The starting design is a 113-residue nanobody modelled against CutA, a bacterial divalent-cation tolerance protein.

Nanobody sequence: QVQLVESGGGLVQPGRSLRLSCAASGYDFSLYRMAWYRQAPGKQRELVASIGPDGSTNYADSVKGRFTISRDNGKNTVYLQMNSLKPEDTAVYYCNVGRGKYWGQGTQVTVSS

Target sequence: MSDHSSNGEIVCYITAPNEAEAVKIARALVEDRLAACANIVKNVRSIYTWDGAIEDEAEVLMIVKTQKSLFHKLSEKVKEVHSYDVPEVIALPIIDGSEEYLQWLRESTT

Folding the sequences together gives this model.
């Protein structure tokens, strides 16, 4: 389906430094109806460059389901709550899903 | 609200030592990586050292072997022991919740004969 301003379910990936912060972000997003669901995956090993050095540390991955039309607001809320200066917030399209689940997703993010 | 307060800076002669402290409040300190940065006049802020919740450490090449970062989770405090100080270590030293937007006010370290 086209990426019009009125379309599209998405899954977002958000990383967090620990589970407690991930829960805080997840609750803020769900309470504001910016996300229908947030799954929290612990024990993610992150290897990246920061300030000229390669870092190797444990993080938490959040898998967040919402609508494309809400991404900007979701991203702003994540930046507000997140402790990182530049938090990872990226989106992928949900190309298909069970009708009942996608209906629930849309209803939970109105 | 998150607060980070640095202390322990001062004027010292080359070759001497200082110990910086950063007292943290307003968040669960034990869960977060903490870092020391420094900024000399006219230069960009640079990472000096960091320490993870598990005690793992990382150091800038310019300070390896001379500086030691440590933390006391019971006191919500991160420390920077600075030995064998050089004039090029002169800077404002800042405490930071790692990779984060929360910074202390800074403490001046001046190394001069």
């Amino acid at each position: 389906m086209s990426d019009h301003s009125s379309n599209g379910e998405i899954v977002c990936y958000i990383t967090a430094p620990n589970e407690a912060e991930a829960v805080k972000i997840a609750r803020a997003l769900v309470e504001d109806r910016l996300a229908a669901c947030a799954n929290i995956v612990k024990n993610v090993r992150s290897i990246y460059t920061w300030d000229g050095a390669i870092e190797d540390e444990a993080e938490v991955l959040m898998i967040v389901k919402t609508q494309k039309s809400l991404f900007h607001k979701l991203s702003e809320k994540v930046k507000e709550v997140h402790s990182y200066d530049v938090p990872e917030v990226i989106a992928l399209p949900i190309i298909d899903g069970s009708e009942e689940y996608l209906q629930w997703l849309r209803e939970s993010t109105t | 609200q998150v607060q980070l307060v640095e202390s322990g800076g001062g004027l010292v002669q080359p070759g001497r030592s200082l110990r910086l402290s950063c007292a943290a409040s307003g968040y669960d300190f034990s869960l977060y990586r903490m870092a020391w940065y420094r900024q000399a006049p006219g230069k960009q802020r640079e990472l000096v050292a960091s320490i993870g919740p598990d005690g793992s450490t990382n150091y800038a090449d310019s300070v390896k072997g001379r500086f030691t970062i440590s933390r006391d989770n019971g006191k919500n405090t991160v420390y920077l022991q600075m030995n064998s100080l050089k004039p090029e270590d002169t800077a404002v030293y800042y405490c930071n919740v790692g990779r984060g937007k929360y910074w202390g006010q800074g403490t001046q370290v001046t190394v001069s004969s």

Residues are numbered sequentially along each chain, without an antibody scheme. Every structure here is computed, and every binding outcome is a prediction drawn from it rather than a measurement.

In the binder's CDR3 loop, Arg99 lies against target Tyr48, Trp50 and Tyr84 and forms salt bridges with target Glu57 and Glu59, while binder Lys101 and Tyr102 meet target Ser83. In CDR1, Leu31 touches target Asn18, Tyr32 meets target Pro17 and Glu21, and Arg33 pairs with target Glu57. Binder Tyr37 and Asn58 hydrogen-bond to target Asp51 and Glu55, respectively. Each trial mutates the baseline, the best design so far.

Does the G98H variant gain or lose affinity for the target? It is predicted to gain, and becomes the baseline. Binder Gly98 only grazes target Tyr84, whereas histidine rests against target Trp50, probably filling space that glycine leaves empty. Binder Lys101 also gains contact with target Asp85.

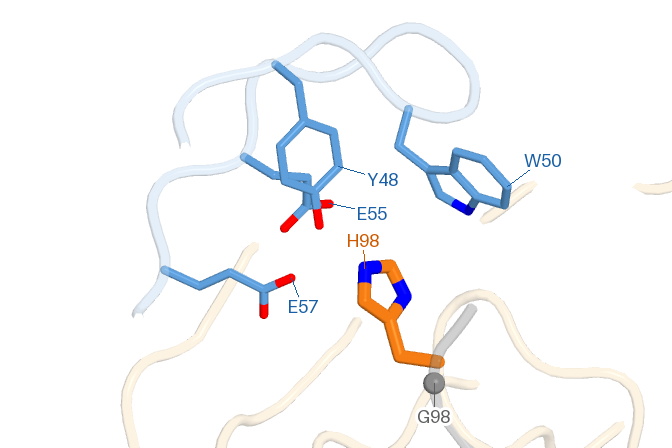
G98H is shown with the old residue in gray, the new in orange, and target Tyr48, Trp50, Glu55 and Glu57 in blue. The close-ups each come from a single predicted structure, whose polar contacts are dashed; the discussion ignores those that don't recur across predictions.

Do L31Y, G100D and K101R together reduce binding? Yes, predicted binding falls sharply, so the baseline stays. No reliable bound structure emerges, leaving the new contacts unknown. An aspartate at binder position 100 might be repelled by nearby target Asp85, but no single mutation can be blamed.

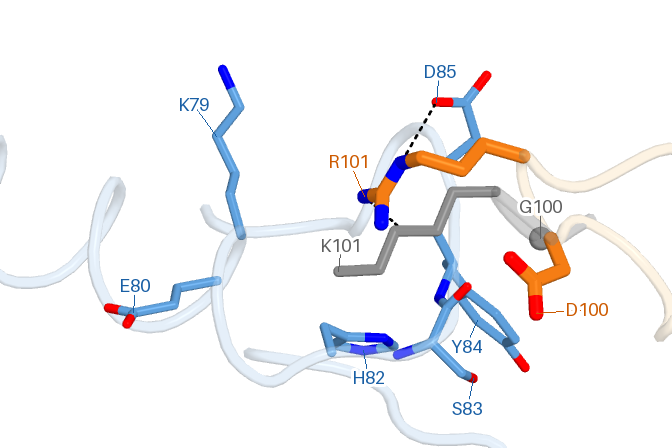
K101R and G100D are shown with target Lys79, Glu80 and His82 through Asp85.

If you try R99N, what outcome would you anticipate? A decline in predicted binding. Asparagine hydrogen-bonds to target Tyr48 and Glu57 and keeps the backbone bond to target Asp85. Being short and neutral, however, it gives up arginine's salt bridges and its packing against target Tyr48 and Trp50, which probably explains the cost.

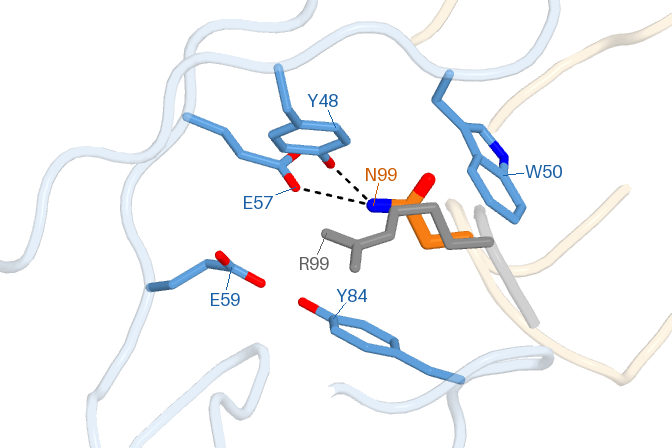
R99N is shown with target Tyr48, Trp50, Glu57, Glu59 and Tyr84.

In what direction, if any, does Y32F move binding? Downward, the prediction says. Phenylalanine still rests on target Pro17 but lacks the hydroxyl that bonds to Glu21 on a target helix, suggesting that this bond matters. Binder Tyr37 and Tyr102 also lose their respective contacts with target Asp51 and Ser83.

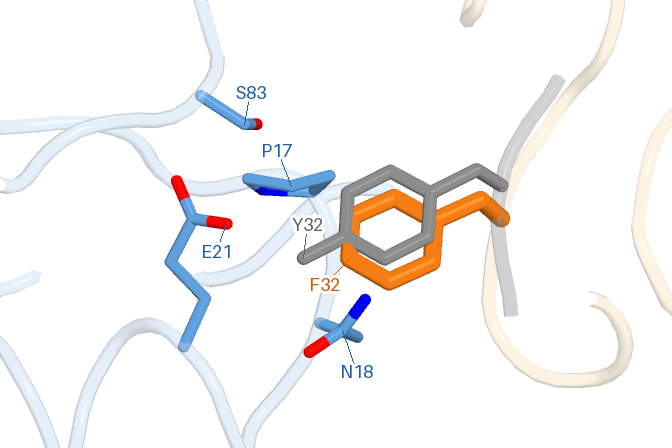
Y32F is shown with target Pro17, Asn18, Glu21 and Ser83.

Is L31G likely to compromise the binder's hold? Yes, the modelled hold weakens. The bond to target Asn18 survives because it uses the binder's backbone. Elsewhere, binder His98 gains a hydrogen bond to target Tyr48, while binder Tyr37 and Tyr102 lose the same contacts as in the previous trial. Glycine may loosen CDR1, though the local contacts do not explain the result.

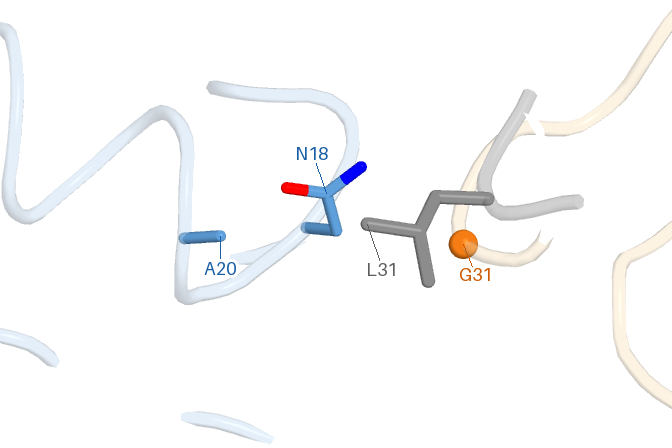
L31G is shown with target Asn18 and Ala20.

How do R33K, G100S and K101R together affect the bound state? They are predicted to stabilise it, and all enter the baseline. Binder Arg33 by now only brushes target Glu57, whereas lysine forms salt bridges with target Glu55 and Glu57. Binder Ser100, like glycine, makes little contact. Binder Arg101 keeps lysine's bonds to the target backbone at Lys79 and His82 but drops its other contacts. Meanwhile, binder His98 engages target Tyr48 and Glu55, and binder Arg99 loses its bridge to target Glu57. The new charge pairing may help, but this trial cannot apportion credit.

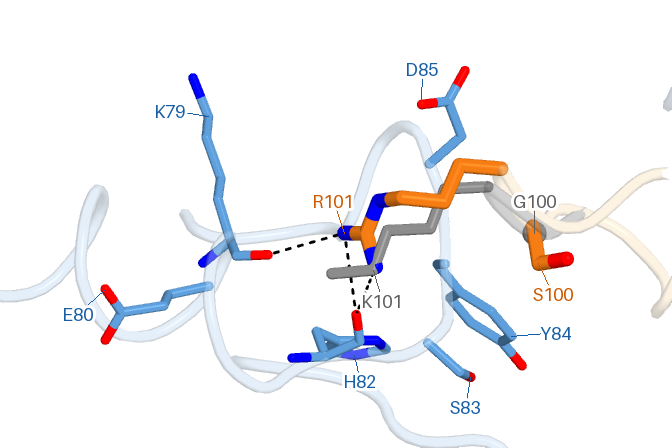
K101R and G100S are shown with target Lys79, Glu80 and His82 through Asp85.

Does the R99S variant gain or lose affinity against this baseline? It loses a great deal of predicted affinity. Binder Arg99 lies along the target's aromatic rings and pairs with target Glu59, but with serine the nanobody cannot be placed with confidence. A small, uncharged side chain presumably does neither job.

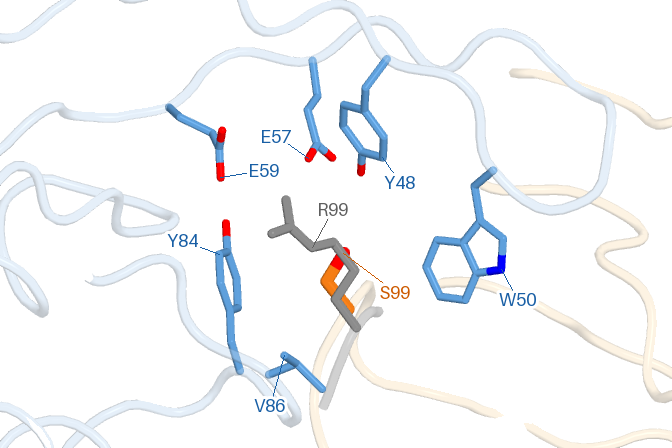
R99S is shown with target Tyr48, Trp50, Glu57, Glu59, Tyr84 and Val86.

Does Y32W reduce binding? Yes, the computed drop is large. Tryptophan touches target Pro17, Glu21 and Ser83, yet tyrosine's hydrogen bond to Glu21 is gone, and binder Leu31 no longer nestles against target Asn18. The bigger ring seems to trade a specific polar contact for bulk that disturbs its neighbour.

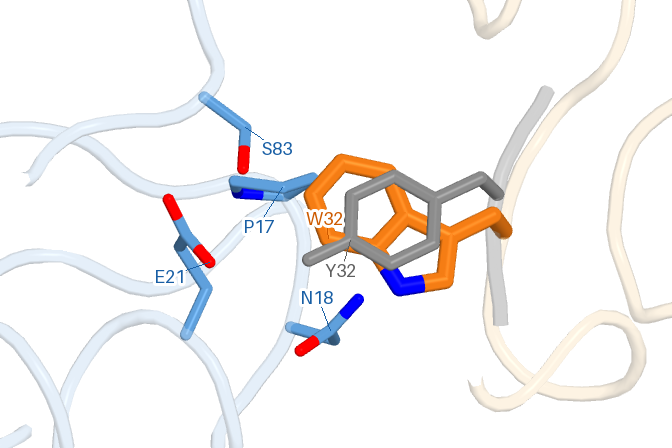
Y32W is shown with target Pro17, Asn18, Glu21 and Ser83.

What would you expect from Y102M? An improvement is predicted, and the mutation is kept. Methionine lies against target Ser83, as tyrosine does. Next door, binder Arg101 exchanges its bond to the backbone of target His82 for a salt bridge with target Asp85, a shift that the more flexible methionine may permit.

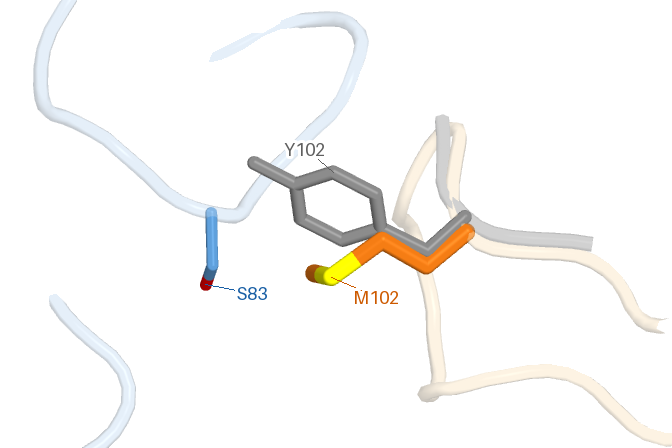
Y102M is shown with target Ser83.

Which way, if any, does K33R move binding? Predicted binding moves downward, so lysine stays. Arginine keeps the salt bridges to target Glu55 and Glu57 and adds packing against the latter, while binder Asn58 gains a bond to target Glu55. These contacts do not explain the decline, but the isolated reversal shows that this baseline favors lysine.

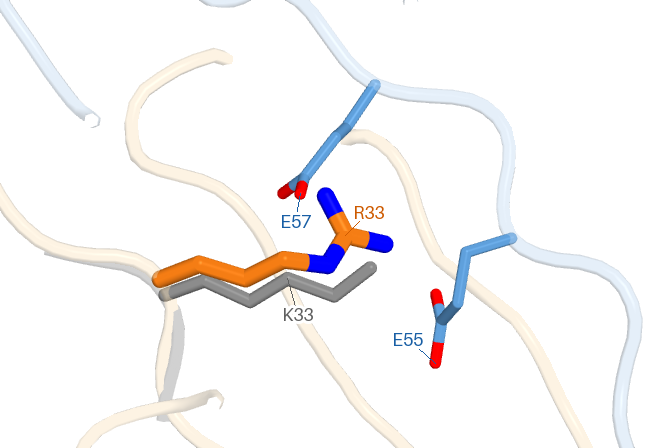
K33R is shown with target Glu55 and Glu57.

Would Y32V compromise the hold on the target? Yes, and severely, according to the prediction. Valine loses both the packing against target Pro17 and the bond to target Glu21, and merely skims target Asn18, so it appears too short for this site. Binder Leu31 and Asn58 also lose hydrogen bonds, and new ones from binder Arg101 to the target backbone evidently do not compensate.

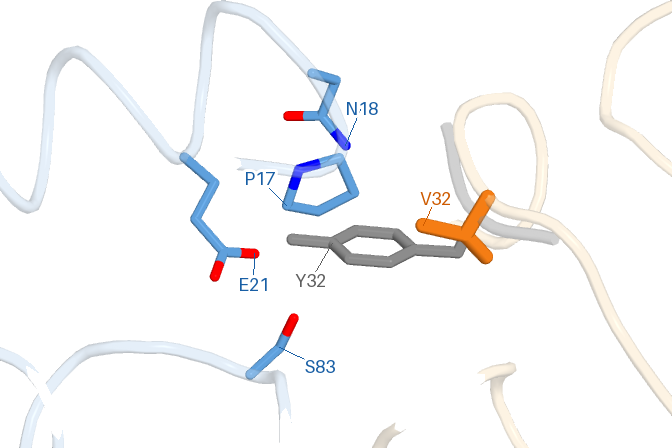
Y32V is shown with target Pro17, Asn18, Glu21 and Ser83.

How would you characterise the impact of N58W on the bound state? The modelled complex is stabilised, and this variant becomes the baseline. In CDR2, asparagine's bond to the backbone of target Ile54 gives way to tryptophan lying against target Ala53. Binder framework residue Leu47 also meets target Asp51. A broad ring may suit the small, nonpolar alanine on this strand.

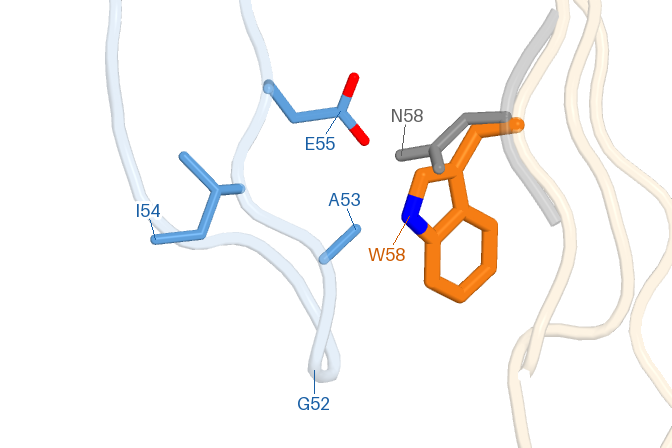
N58W is shown with target Gly52, Ala53, Ile54 and Glu55.

Is affinity gained or lost with H98M? A loss is predicted. Methionine keeps the contact with target Trp50 but lacks histidine's hydrogen bond to target Tyr48 and its packing against target Glu55. This partly aromatic, partly acidic spot seems to prefer a polar ring to a nonpolar chain.

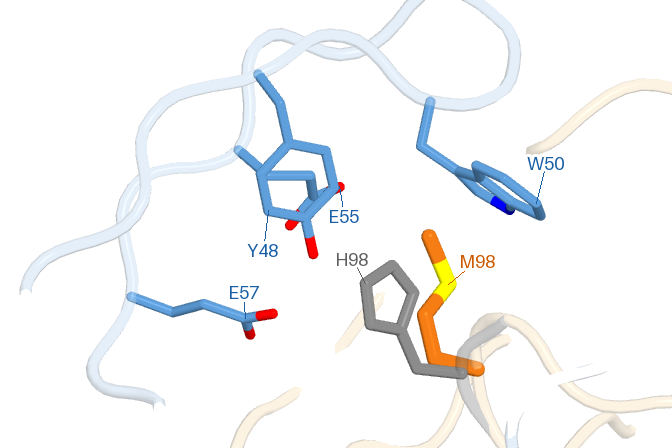
H98M is shown with target Tyr48, Trp50, Glu55 and Glu57.

Does R99Q reduce binding? Yes, predicted binding drops steeply. Glutamine preserves arginine's aromatic packing and its bonds to target Tyr48 and Asp85, but not the salt bridge to target Glu59. That points to the positive charge, although neighbours shift too: binder His98 loses its bond to target Tyr48, and binder Arg101 gains bonds to the target backbone.

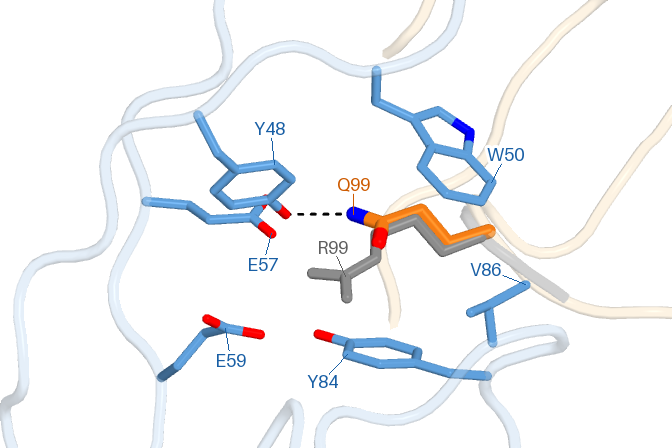
R99Q is shown with target Tyr48, Trp50, Glu57, Glu59, Tyr84 and Val86.

If you try M102N, what should you anticipate? A large decline in computed binding. Methionine rests on target Ser83, whereas asparagine finds no lasting contact, and binder Tyr37 loses a hydrogen bond to target Trp50. Since tyrosine also reaches that serine, the position probably needs a longer, less polar side chain than asparagine.

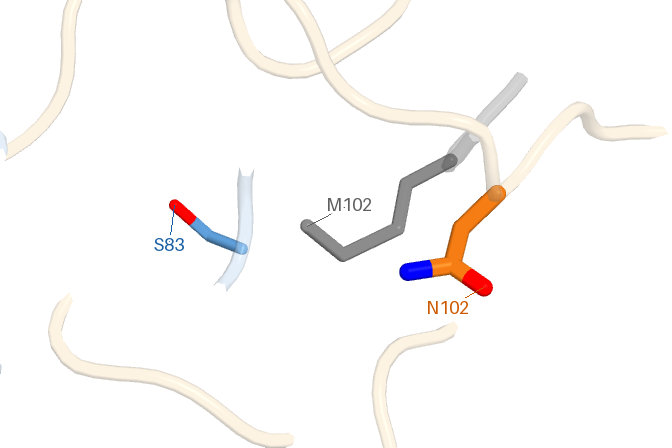
M102N is shown with target Ser83.

In what direction, if any, do L31T, R99K and R101K together move binding? Downward, by prediction. Threonine adds a hydrogen bond to target Asn18, and the lysines reproduce the arginines' contacts, including the salt bridges to target Glu59 and Asp85. The contacts leave the decline unexplained, and it cannot be pinned on one mutation.

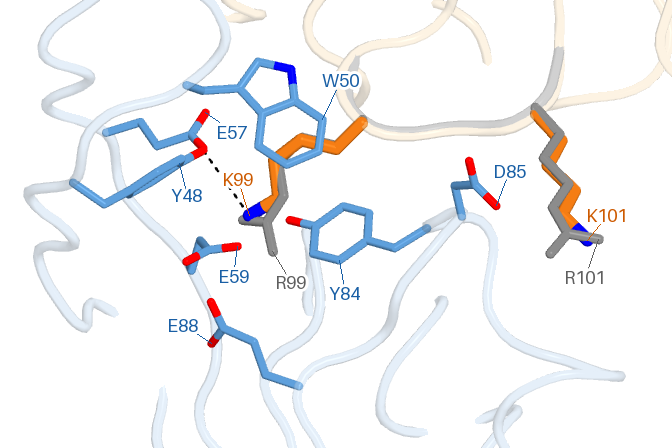
R99K and R101K are shown with target Tyr48, Trp50, Glu57, Glu59, Tyr84, Asp85 and Glu88.

Are L31I, W58F and S100I together likely to compromise the hold? Yes, it is expected to weaken greatly. In the baseline these positions lie by target Asn18, Ala53 and the Ser83 to Asp85 loop, respectively, but the variant yields no trustworthy arrangement. Isoleucine might crowd that loop, though either of the other mutations could be responsible.

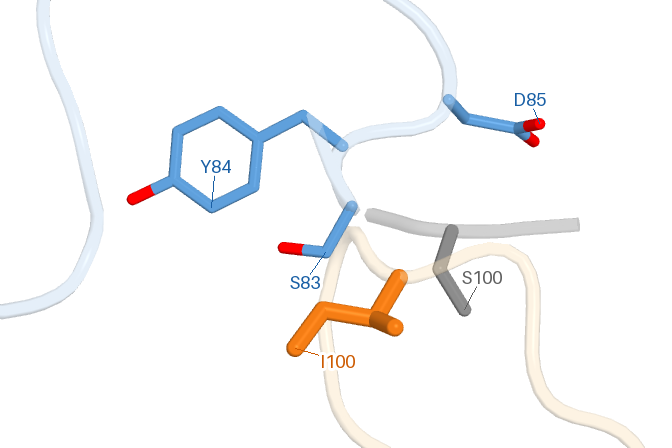
S100I is shown with target Ser83, Tyr84 and Asp85.

What does S100Y do to the bound state? It strongly destabilises the modelled complex, and the baseline stands. Where serine hardly meets the target, tyrosine presses against target Ser83, and binder Arg99 gains a bond to the backbone of target Val86. However, binder Met102 loses target Ser83, binder Arg101 its bridge to target Asp85, and binder Tyr37 its bond to target Trp50. The ring apparently displaces more useful contacts.

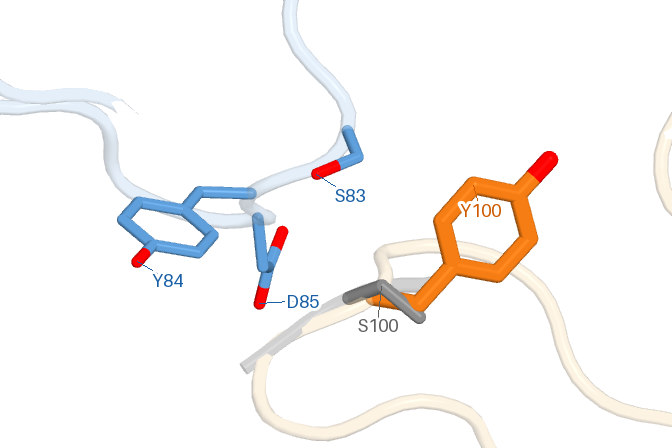
S100Y is shown with target Ser83, Tyr84 and Asp85.

The best design overall carries R33K, N58W, G98H, G100S, K101R and Y102M. It is predicted to bind far better than the start, with a confidently modelled interface.

Final sequence: QVQLVESGGGLVQPGRSLRLSCAASGYDFSLYKMAWYRQAPGKQRELVASIGPDGSTWYADSVKGRFTISRDNGKNTVYLQMNSLKPEDTAVYYCNVHRSRMWGQGTQVTVSS

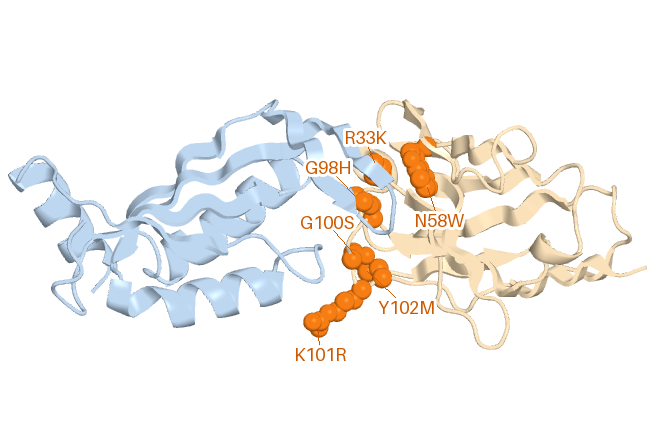
The whole final complex is shown with the target in pale blue, the binder in pale orange, and side chains that differ from the start as orange spheres.

What, then, does CutA want from a binder? The predictions favor positive charges facing its acidic residues: binder Arg99 lying along target Tyr48, Trp50 and Tyr84 to reach Glu59, binder Lys33 pairing with target Glu55 and Glu57, and binder Arg101, never tested alone, meeting target Asp85. They favor rings that both pack and hydrogen-bond, with binder Tyr32 at target Pro17 and Glu21 and binder His98 at target Trp50 and Tyr48. Binder Leu31, Trp58 and Met102 supply packing against target Asn18, Ala53 and Ser83, respectively.

On the binder, the predictions argue against neutral residues at 99, replacing Tyr32 even with another aromatic, glycine at 31, bulk at 100, and a short polar side chain at 102.